Engineer: The target is an anti-sigma factor antagonist from an Acidobacteriota bacterium: MALEIVEKNIESVTVLALSGRIVVGDDSSRLRNKTREVLDRGRTEMVMDFGRVGYIDSTGLGTILAVYTTARNLGANIKLACLSKKFREQLHVTGLEKVFEIFDQVEGAVKSYQTKT

The starting nanobody, numbered sequentially along its chain, is: EVKLVESGGGLVQPGGSLRLSCAASGSISNFNLIGWYRQTPGKQRDLVADIFLKGTKNYGDSVKGRFTISRDNTKNTVYLQMNSLKPEDTAVYYCYGISRRVREYWGQGTQVTVSS

Backbone model:
């Protein structure tokens, strides 16, 4: 139920695999703290994998926007992957769909950071 | 440069009401998200309320049902109506916004004190 975050590294890309829920309170703090830890280590290319996120509301979207904003202000980027239909509708309703780069799968998001040969 | 300026803080008795204002130096339509956080000494800033560009509103659990966020596009101002105030609402209240260019802005803060 509560948000859990598993960090994985694929070459230069840090993947944050999220599971559970993303709402105001401890979940929001956990996401902010984890993202800050990654940024403090100098990792600048991130993907958030929402494939196991069972619930997110507009307060959770506000947290994602804030975390994304922090990353961009520090010269980093966060791309979103594996969004549910409901999550995409929340982005549309709040006006955030065009703010983020969204991918169907983690692999596509990771590839987008790489000039693959 | 974008500025956010808070006003309306002060001393109020428990059960009372206050209305905070946050005036933006530019158009408020330049924000994807704008709202309020609060902070007591020694603690992290907590979300109080915010409003998205398209009007969706969020509230922190401890203020839900007592506080109302709204905005007035003609005055470029976001309001926080605080009703049924409690001593635990005592904090510095900061206006907070994320612009459409994905830049973060904070006001300087306004003190709200709820005390008999």
């Amino acid at each position: 139920m509560a948000l859990e975050i598993v960090e994985k590294n694929i070459e230069s890309v840090t993947v944050l695999a999220l599971s559970g829920r993303i709402v105001v309170g401890d979940d929001s703090s956990r996401l902010r703290n984890k993202t800050r830890e990654v940024l403090d280590r100098g990792r600048t290319e991130m993907v958030m994998d929402f494939g196991r996120v069972g619930y997110i509301d507009s307060t959770g979207l506000g947290t994602i926007l804030a975390v994304y904003t922090t990353a961009r202000n520090l010269g980093a980027n966060i791309k979103l992957a594996c969004l549910s239909k409901k999550f995409r509708e929340q982005l549309h309703v709040t006006g955030l769909e065009k703010v983020f780069e969204i991918f169907d799968q983690v692999e596509g998001a990771v590839k987008s950071y790489q000039t693959k040969t | 440069e974008v500025k956010l300026v808070e006003s309306g803080g002060g001393l109020v008795q428990p059960g009372g009401s206050l209305r905070l204002s946050c005036a933006a130096s530019g158009s408020i339509s330049n924000f994807n998200l704008i709202g309020w956080y609060r902070q007591t000494p020694g603690k992290q800033r907590d979300l109080v309320a915010d409003i998205f560009l398209k009007g969706t509103k969020n509230y922190g659990d401890s203020v839900k049902g007592r506080f109302t966020i709204s905005r007035d596009n003609t005055k470029n101002t976001v309001y926080l109506q605080m009703n049924s105030l409690k001593p635990e609402d005592t904090a510095v209240y900061y206006c907070y916004g994320i612009s459409r260019r994905v830049r973060e802005y904070w006001g300087q803060g306004t003190q709200v004190t709820v005390s008999s």

Where do they meet?

Analyst: On a mostly helical face of the target, including S58, T59, L65, Y68 and T69, and the nearby stretch from H92 to V99. All structures and outcomes here are model predictions, and experiments might show something different.

Engineer: The first trial is N to T at position 58, in CDR2. Is that an improvement?

Analyst: Yes, a predicted improvement, and it is kept. Threonine gives up asparagine's hydrogen bonds to the backbone of target S58 and T59, but still touches both and keeps another bond to S58. Binder L53 reaches target G95, and binder K54 gains a backbone bond with target T94, so a shorter side chain may let the loop settle.

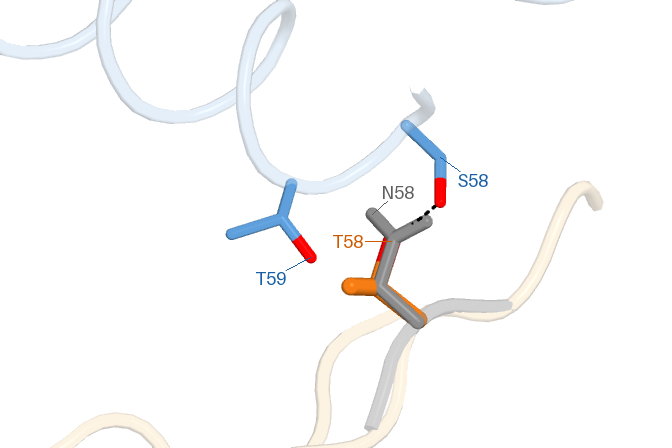
N to T at binder position 58 beside target S58 and T59, with the old side chain gray, the new orange and the target blue. Here and below, any dashes link polar atoms that lie close in one sampled model; the description keeps to bonds found in a majority of the models.

Engineer: Which way does binding move with N to L at 32, in CDR1, plus T to S at 58?

Analyst: Upward in the model, and both carry forward. Asparagine touches only target L96, while leucine gathers L65, L96 and V99, a hydrophobic patch that plausibly suits it. Serine retains threonine's contacts. The pair shares the credit.

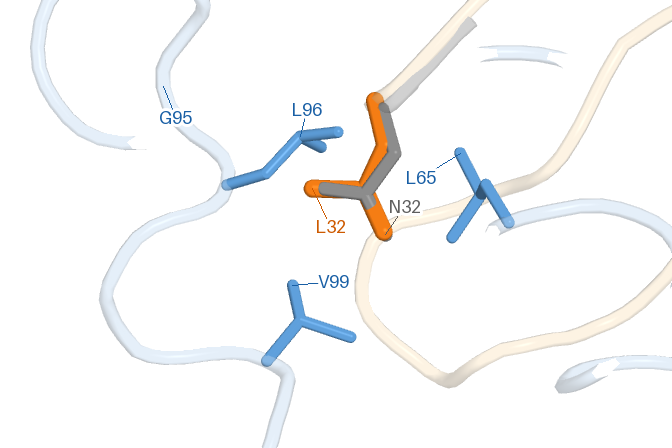
N to L at binder position 32, with target L65, G95, L96 and V99.

Engineer: Does V to L at 102, in CDR3, improve binding?

Analyst: No, it is predicted to be roughly neutral, so valine stays. Leucine keeps target Y68 and R72, trading T69 for a backbone hydrogen bond with N73.

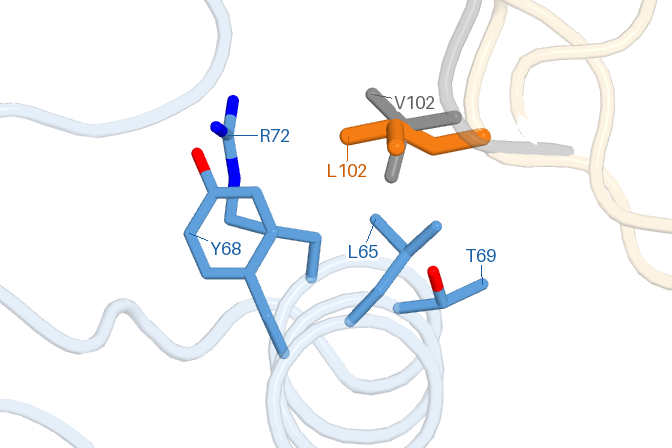
V to L at binder position 102, with target L65, Y68, T69 and R72.

Engineer: Is L to T at 32, with T to A at 56 in CDR2, an improvement?

Analyst: No, a large predicted step backward, with no reliable pose. Both side chains shrink, which may weaken their hold on the hydrophobic patch and target T94, respectively.

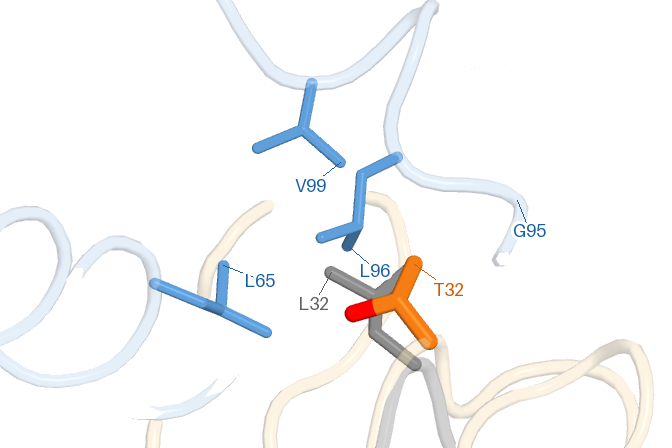
L to T at binder position 32, with target L65, G95, L96 and V99.

Engineer: Which direction for S to T at 58 with V to L at 102?

Analyst: Downward, as computed. Threonine still hydrogen-bonds to target S58 but no longer nestles against it. L102 makes the same trade that is neutral alone, which points to threonine as the cost.

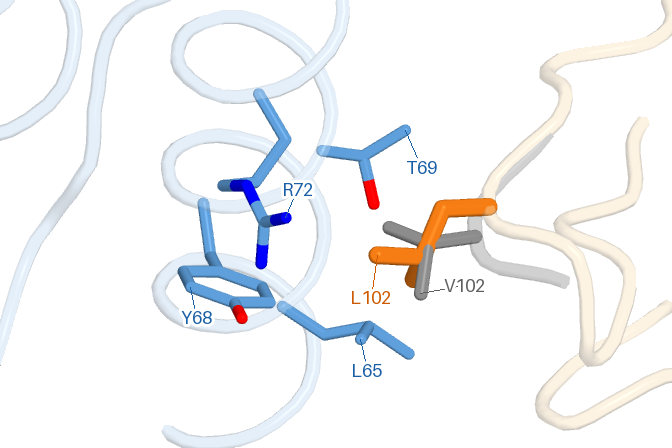
V to L at binder position 102, with target L65, Y68, T69 and R72.

Engineer: Does S to N at 58, with V to L at 102, help?

Analyst: No, predicted binding worsens. L102 behaves as before, and asparagine adds a bond to the backbone of target S58, so contacts don't explain the drop. Serine's small size may matter more.

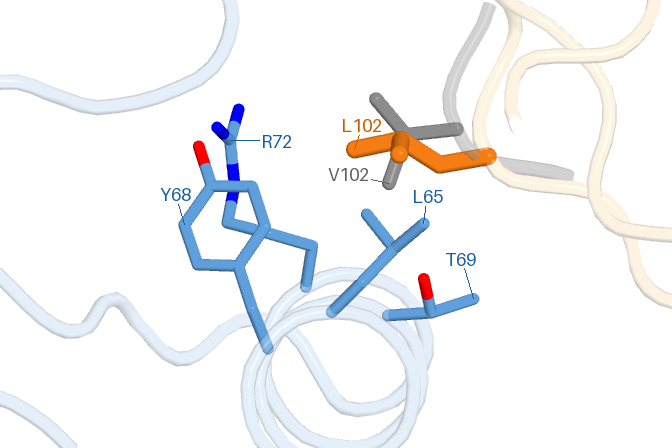
V to L at binder position 102, near target L65, Y68, T69 and R72.

Engineer: Is L to H at 32, with S to F at 58, an improvement?

Analyst: No, it is predicted to be far worse, and its placement is uncertain. Histidine brings polarity to the hydrophobic patch, while phenylalanine replaces a hydrogen-bonding hydroxyl with bulk. Either could be responsible.

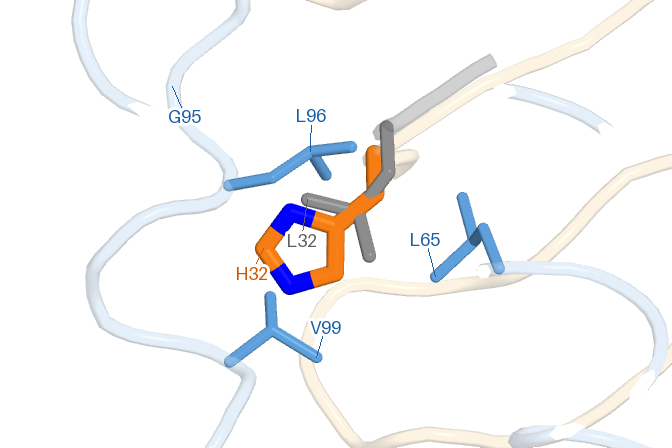
L to H at binder position 32, with target L65, G95, L96 and V99.

Engineer: Which way with L to I at 53, in CDR2, and S to Y at 58?

Analyst: Sharply downward in the prediction. Isoleucine rests against target G95, which leucine only grazes. Tyrosine reaches target T94 but loses T59 and the hydrogen bond to S58, perhaps the costlier change.

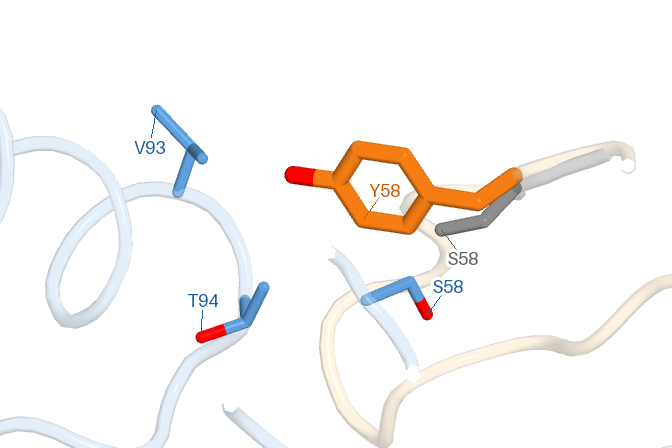
S to Y at binder position 58, the old binder overlaid on the new pose, with target S58, V93 and T94.

Engineer: Does L to P at 32, with V to S at 102, improve binding?

Analyst: No, expected binding is much worse, and the model cannot place the nanobody reliably. Proline may bend CDR1 away from the hydrophobic patch, and serine offers less surface to target Y68, T69 and R72.

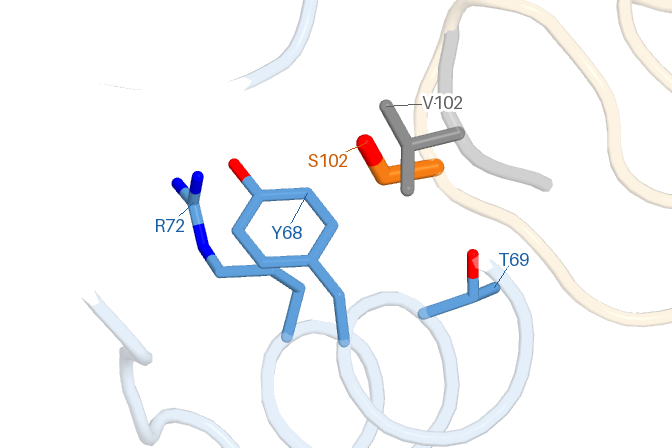
V to S at binder position 102, with target Y68, T69 and R72.

Engineer: Is S to Y at 58, with Y to F at neighbouring 59, an improvement?

Analyst: No, a big step backward in the model. Tyrosine again loses serine's bond, and binder position 59 loses its faint touch on target T59. Binder F52 also leaves target S58 and G62, suggesting that bulk at 58 displaces the loop.

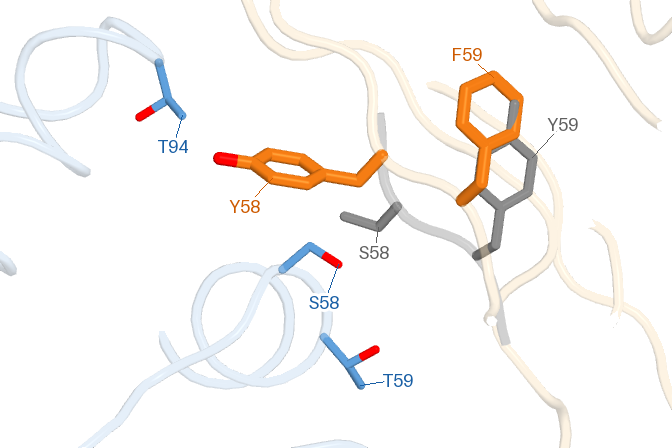
S to Y at binder position 58 and Y to F at 59, with target S58, T59 and T94.

Engineer: Which direction for L to I at 33, in CDR1, with T to V at 56?

Analyst: Upward, as predicted, making this the best design so far. Isoleucine keeps leucine's contact with target L65. Valine swaps threonine's hydroxyl for a methyl and touches target V93 as well as T94, plausibly a better nonpolar fit. Binder L53 also gains a backbone bond with T94. Neither substitution is tested alone.

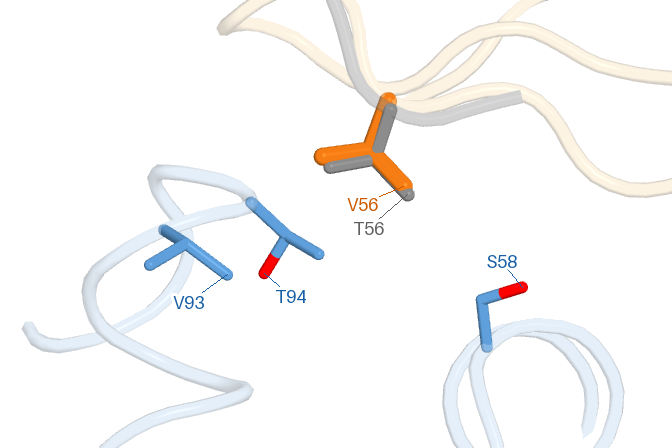
T to V at binder position 56, with target S58, V93 and T94.

Engineer: Does I to H at 98, in CDR3, improve binding?

Analyst: No, predicted binding is far worse, with no dependable pose. Isoleucine lies against target L65, A66 and T69, a largely nonpolar helical surface that probably suits a polar ring poorly.

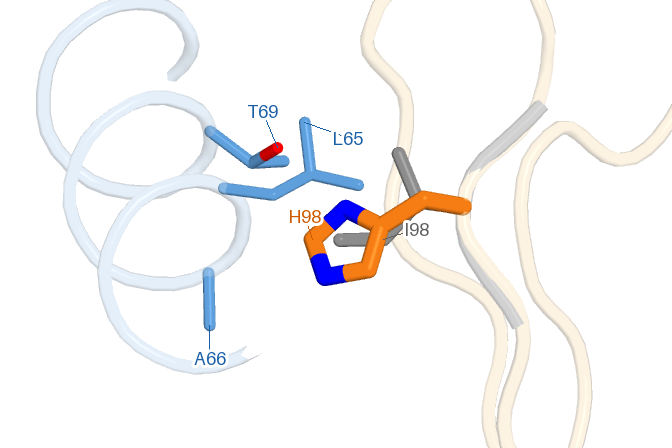
I to H at binder position 98, overlaid on the earlier design's pose, with target L65, A66 and T69.

Engineer: Is I to H at 33, with F to D at 52 in CDR2, an improvement?

Analyst: No, it is a large computed setback, and the nanobody sits differently. Phenylalanine spans target S58, L61, G62, T94 and L96, whereas aspartate merely brushes V24 and G25. Histidine leaves target L65 and hydrogen-bonds to R32 and T63. Those bonds apparently cannot replace the lost hydrophobic contacts.

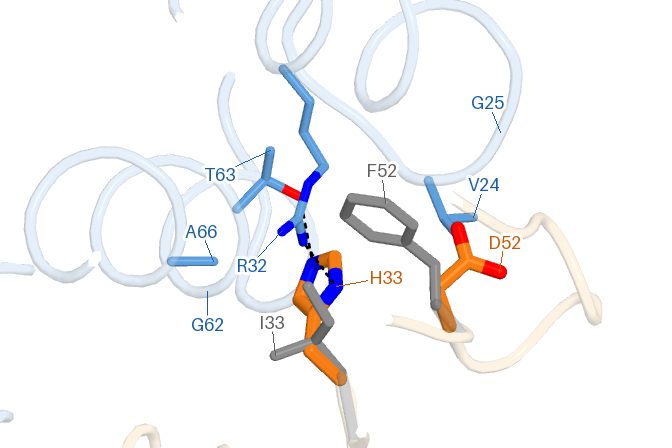
F to D at binder position 52 and I to H at 33, the old binder overlaid on the new pose, with target V24, G25, R32, G62, T63 and A66.

Engineer: Which way with F to Y at 52 and I to P at 98?

Analyst: Steeply downward in the model, with the pose in doubt. Tyrosine's hydroxyl may not fit near target L61 and L96, or proline may distort CDR3 where it meets the helix.

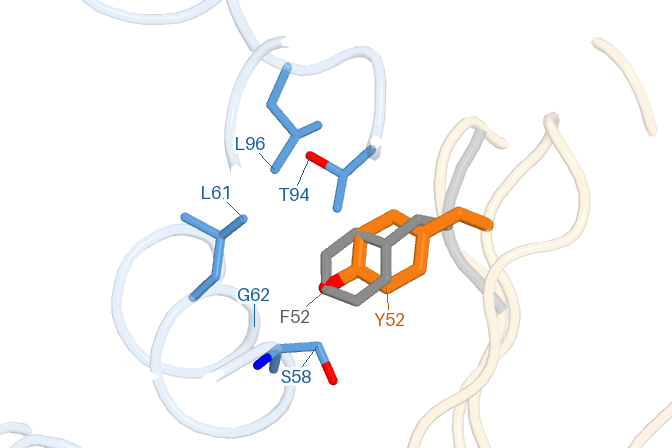
F to Y at binder position 52, overlaid on the earlier design's pose, with target S58, L61, G62, T94 and L96.

Engineer: Does L to F at 32, with S to N at 58, help?

Analyst: No, modelled binding is much worse. Phenylalanine keeps target L96 and V99 but loses L65, so shape may matter as well as hydrophobicity. Asparagine still bonds to target S58, but binder L53 loses its hold on T94 and G95. Both substitutions may contribute.

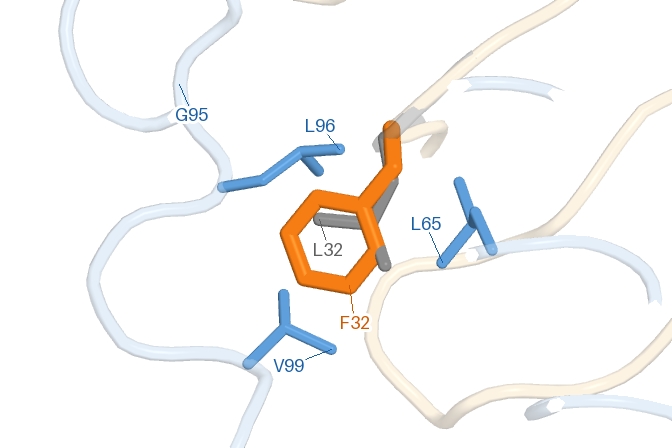
L to F at binder position 32, with target L65, G95, L96 and V99.

Engineer: Is L to G at 32, with K to L at 57 in CDR2, an improvement?

Analyst: No, it is predicted to fall far behind, without a trustworthy pose. Glycine has no side chain to cover the hydrophobic patch. That seems the likelier cause, since binder K57 only skims target S58.

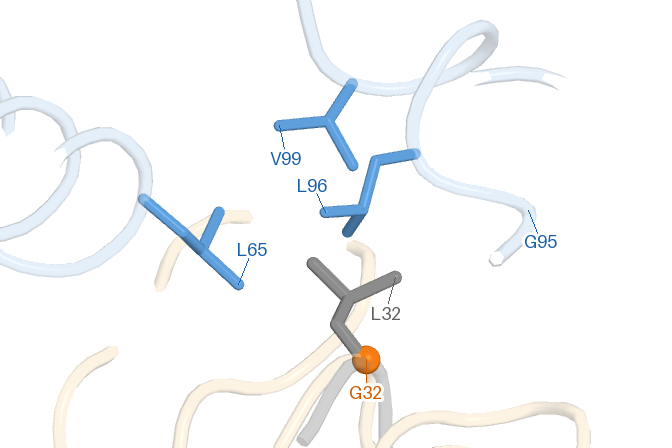
L to G at binder position 32, with target L65, G95, L96 and V99.

Engineer: Which direction for K to T at 54, in CDR2, with E to D at 104, in CDR3?

Analyst: Far downward in the prediction, and no clear pose emerges. Lysine lies along target V93, T94 and G95 and hydrogen-bonds to the backbone of H92, a reach threonine probably lacks. Binder E104 only grazes target T69 and N73, so it may matter less.

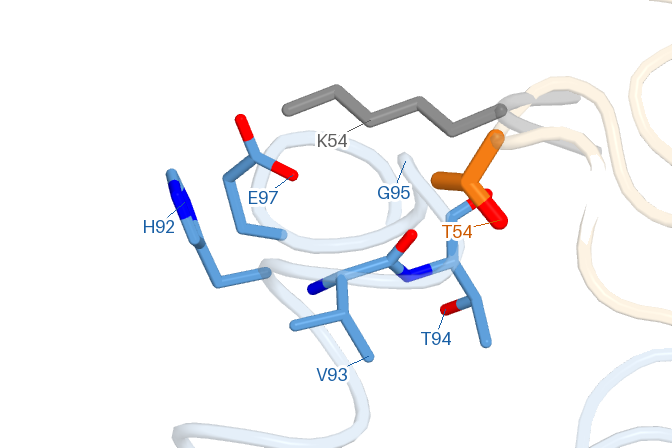
K to T at binder position 54, overlaid on the earlier design's pose, with target H92, V93, T94, G95 and E97.

Engineer: Which design is best overall?

Analyst: The one with N to L at 32, L to I at 33, T to V at 56 and N to S at 58. It is predicted to bind far better than the start, with a confidently modelled interface: EVKLVESGGGLVQPGGSLRLSCAASGSISNFLIIGWYRQTPGKQRDLVADIFLKGVKSYGDSVKGRFTISRDNTKNTVYLQMNSLKPEDTAVYYCYGISRRVREYWGQGTQVTVSS

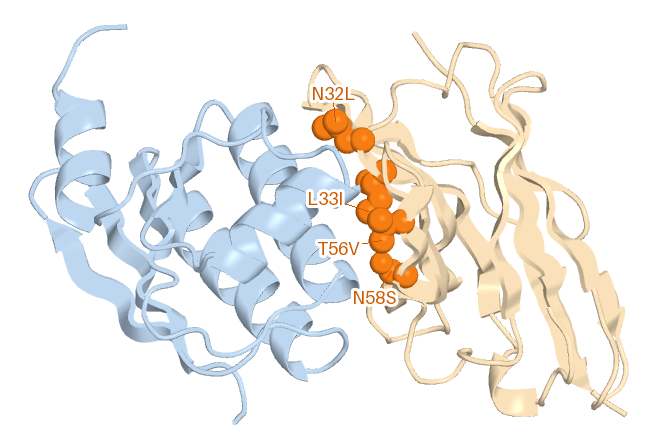
The whole final complex, target pale blue and binder pale orange, with side chains that differ from the start as orange spheres.

Engineer: What does this target want from a binder?

Analyst: The predictions favor hydrophobic coverage: binder L32 on target L65, L96 and V99, F52 between L61, G62 and L96, and I33 and I98 on L65. They also favor valine at 56 against target V93 and T94, lysine at 54 reaching the backbone of H92, and a small serine at 58 bonding to target S58. Binder position 102 accepts valine or leucine.

They disfavor histidine at 98 and, though the evidence comes from paired substitutions, aromatic bulk at 58, polar groups at 33 and 52, prolines at 32 and 98, and trading away leucine at 32. Extra hydrogen bonds alone do not ensure better predicted binding.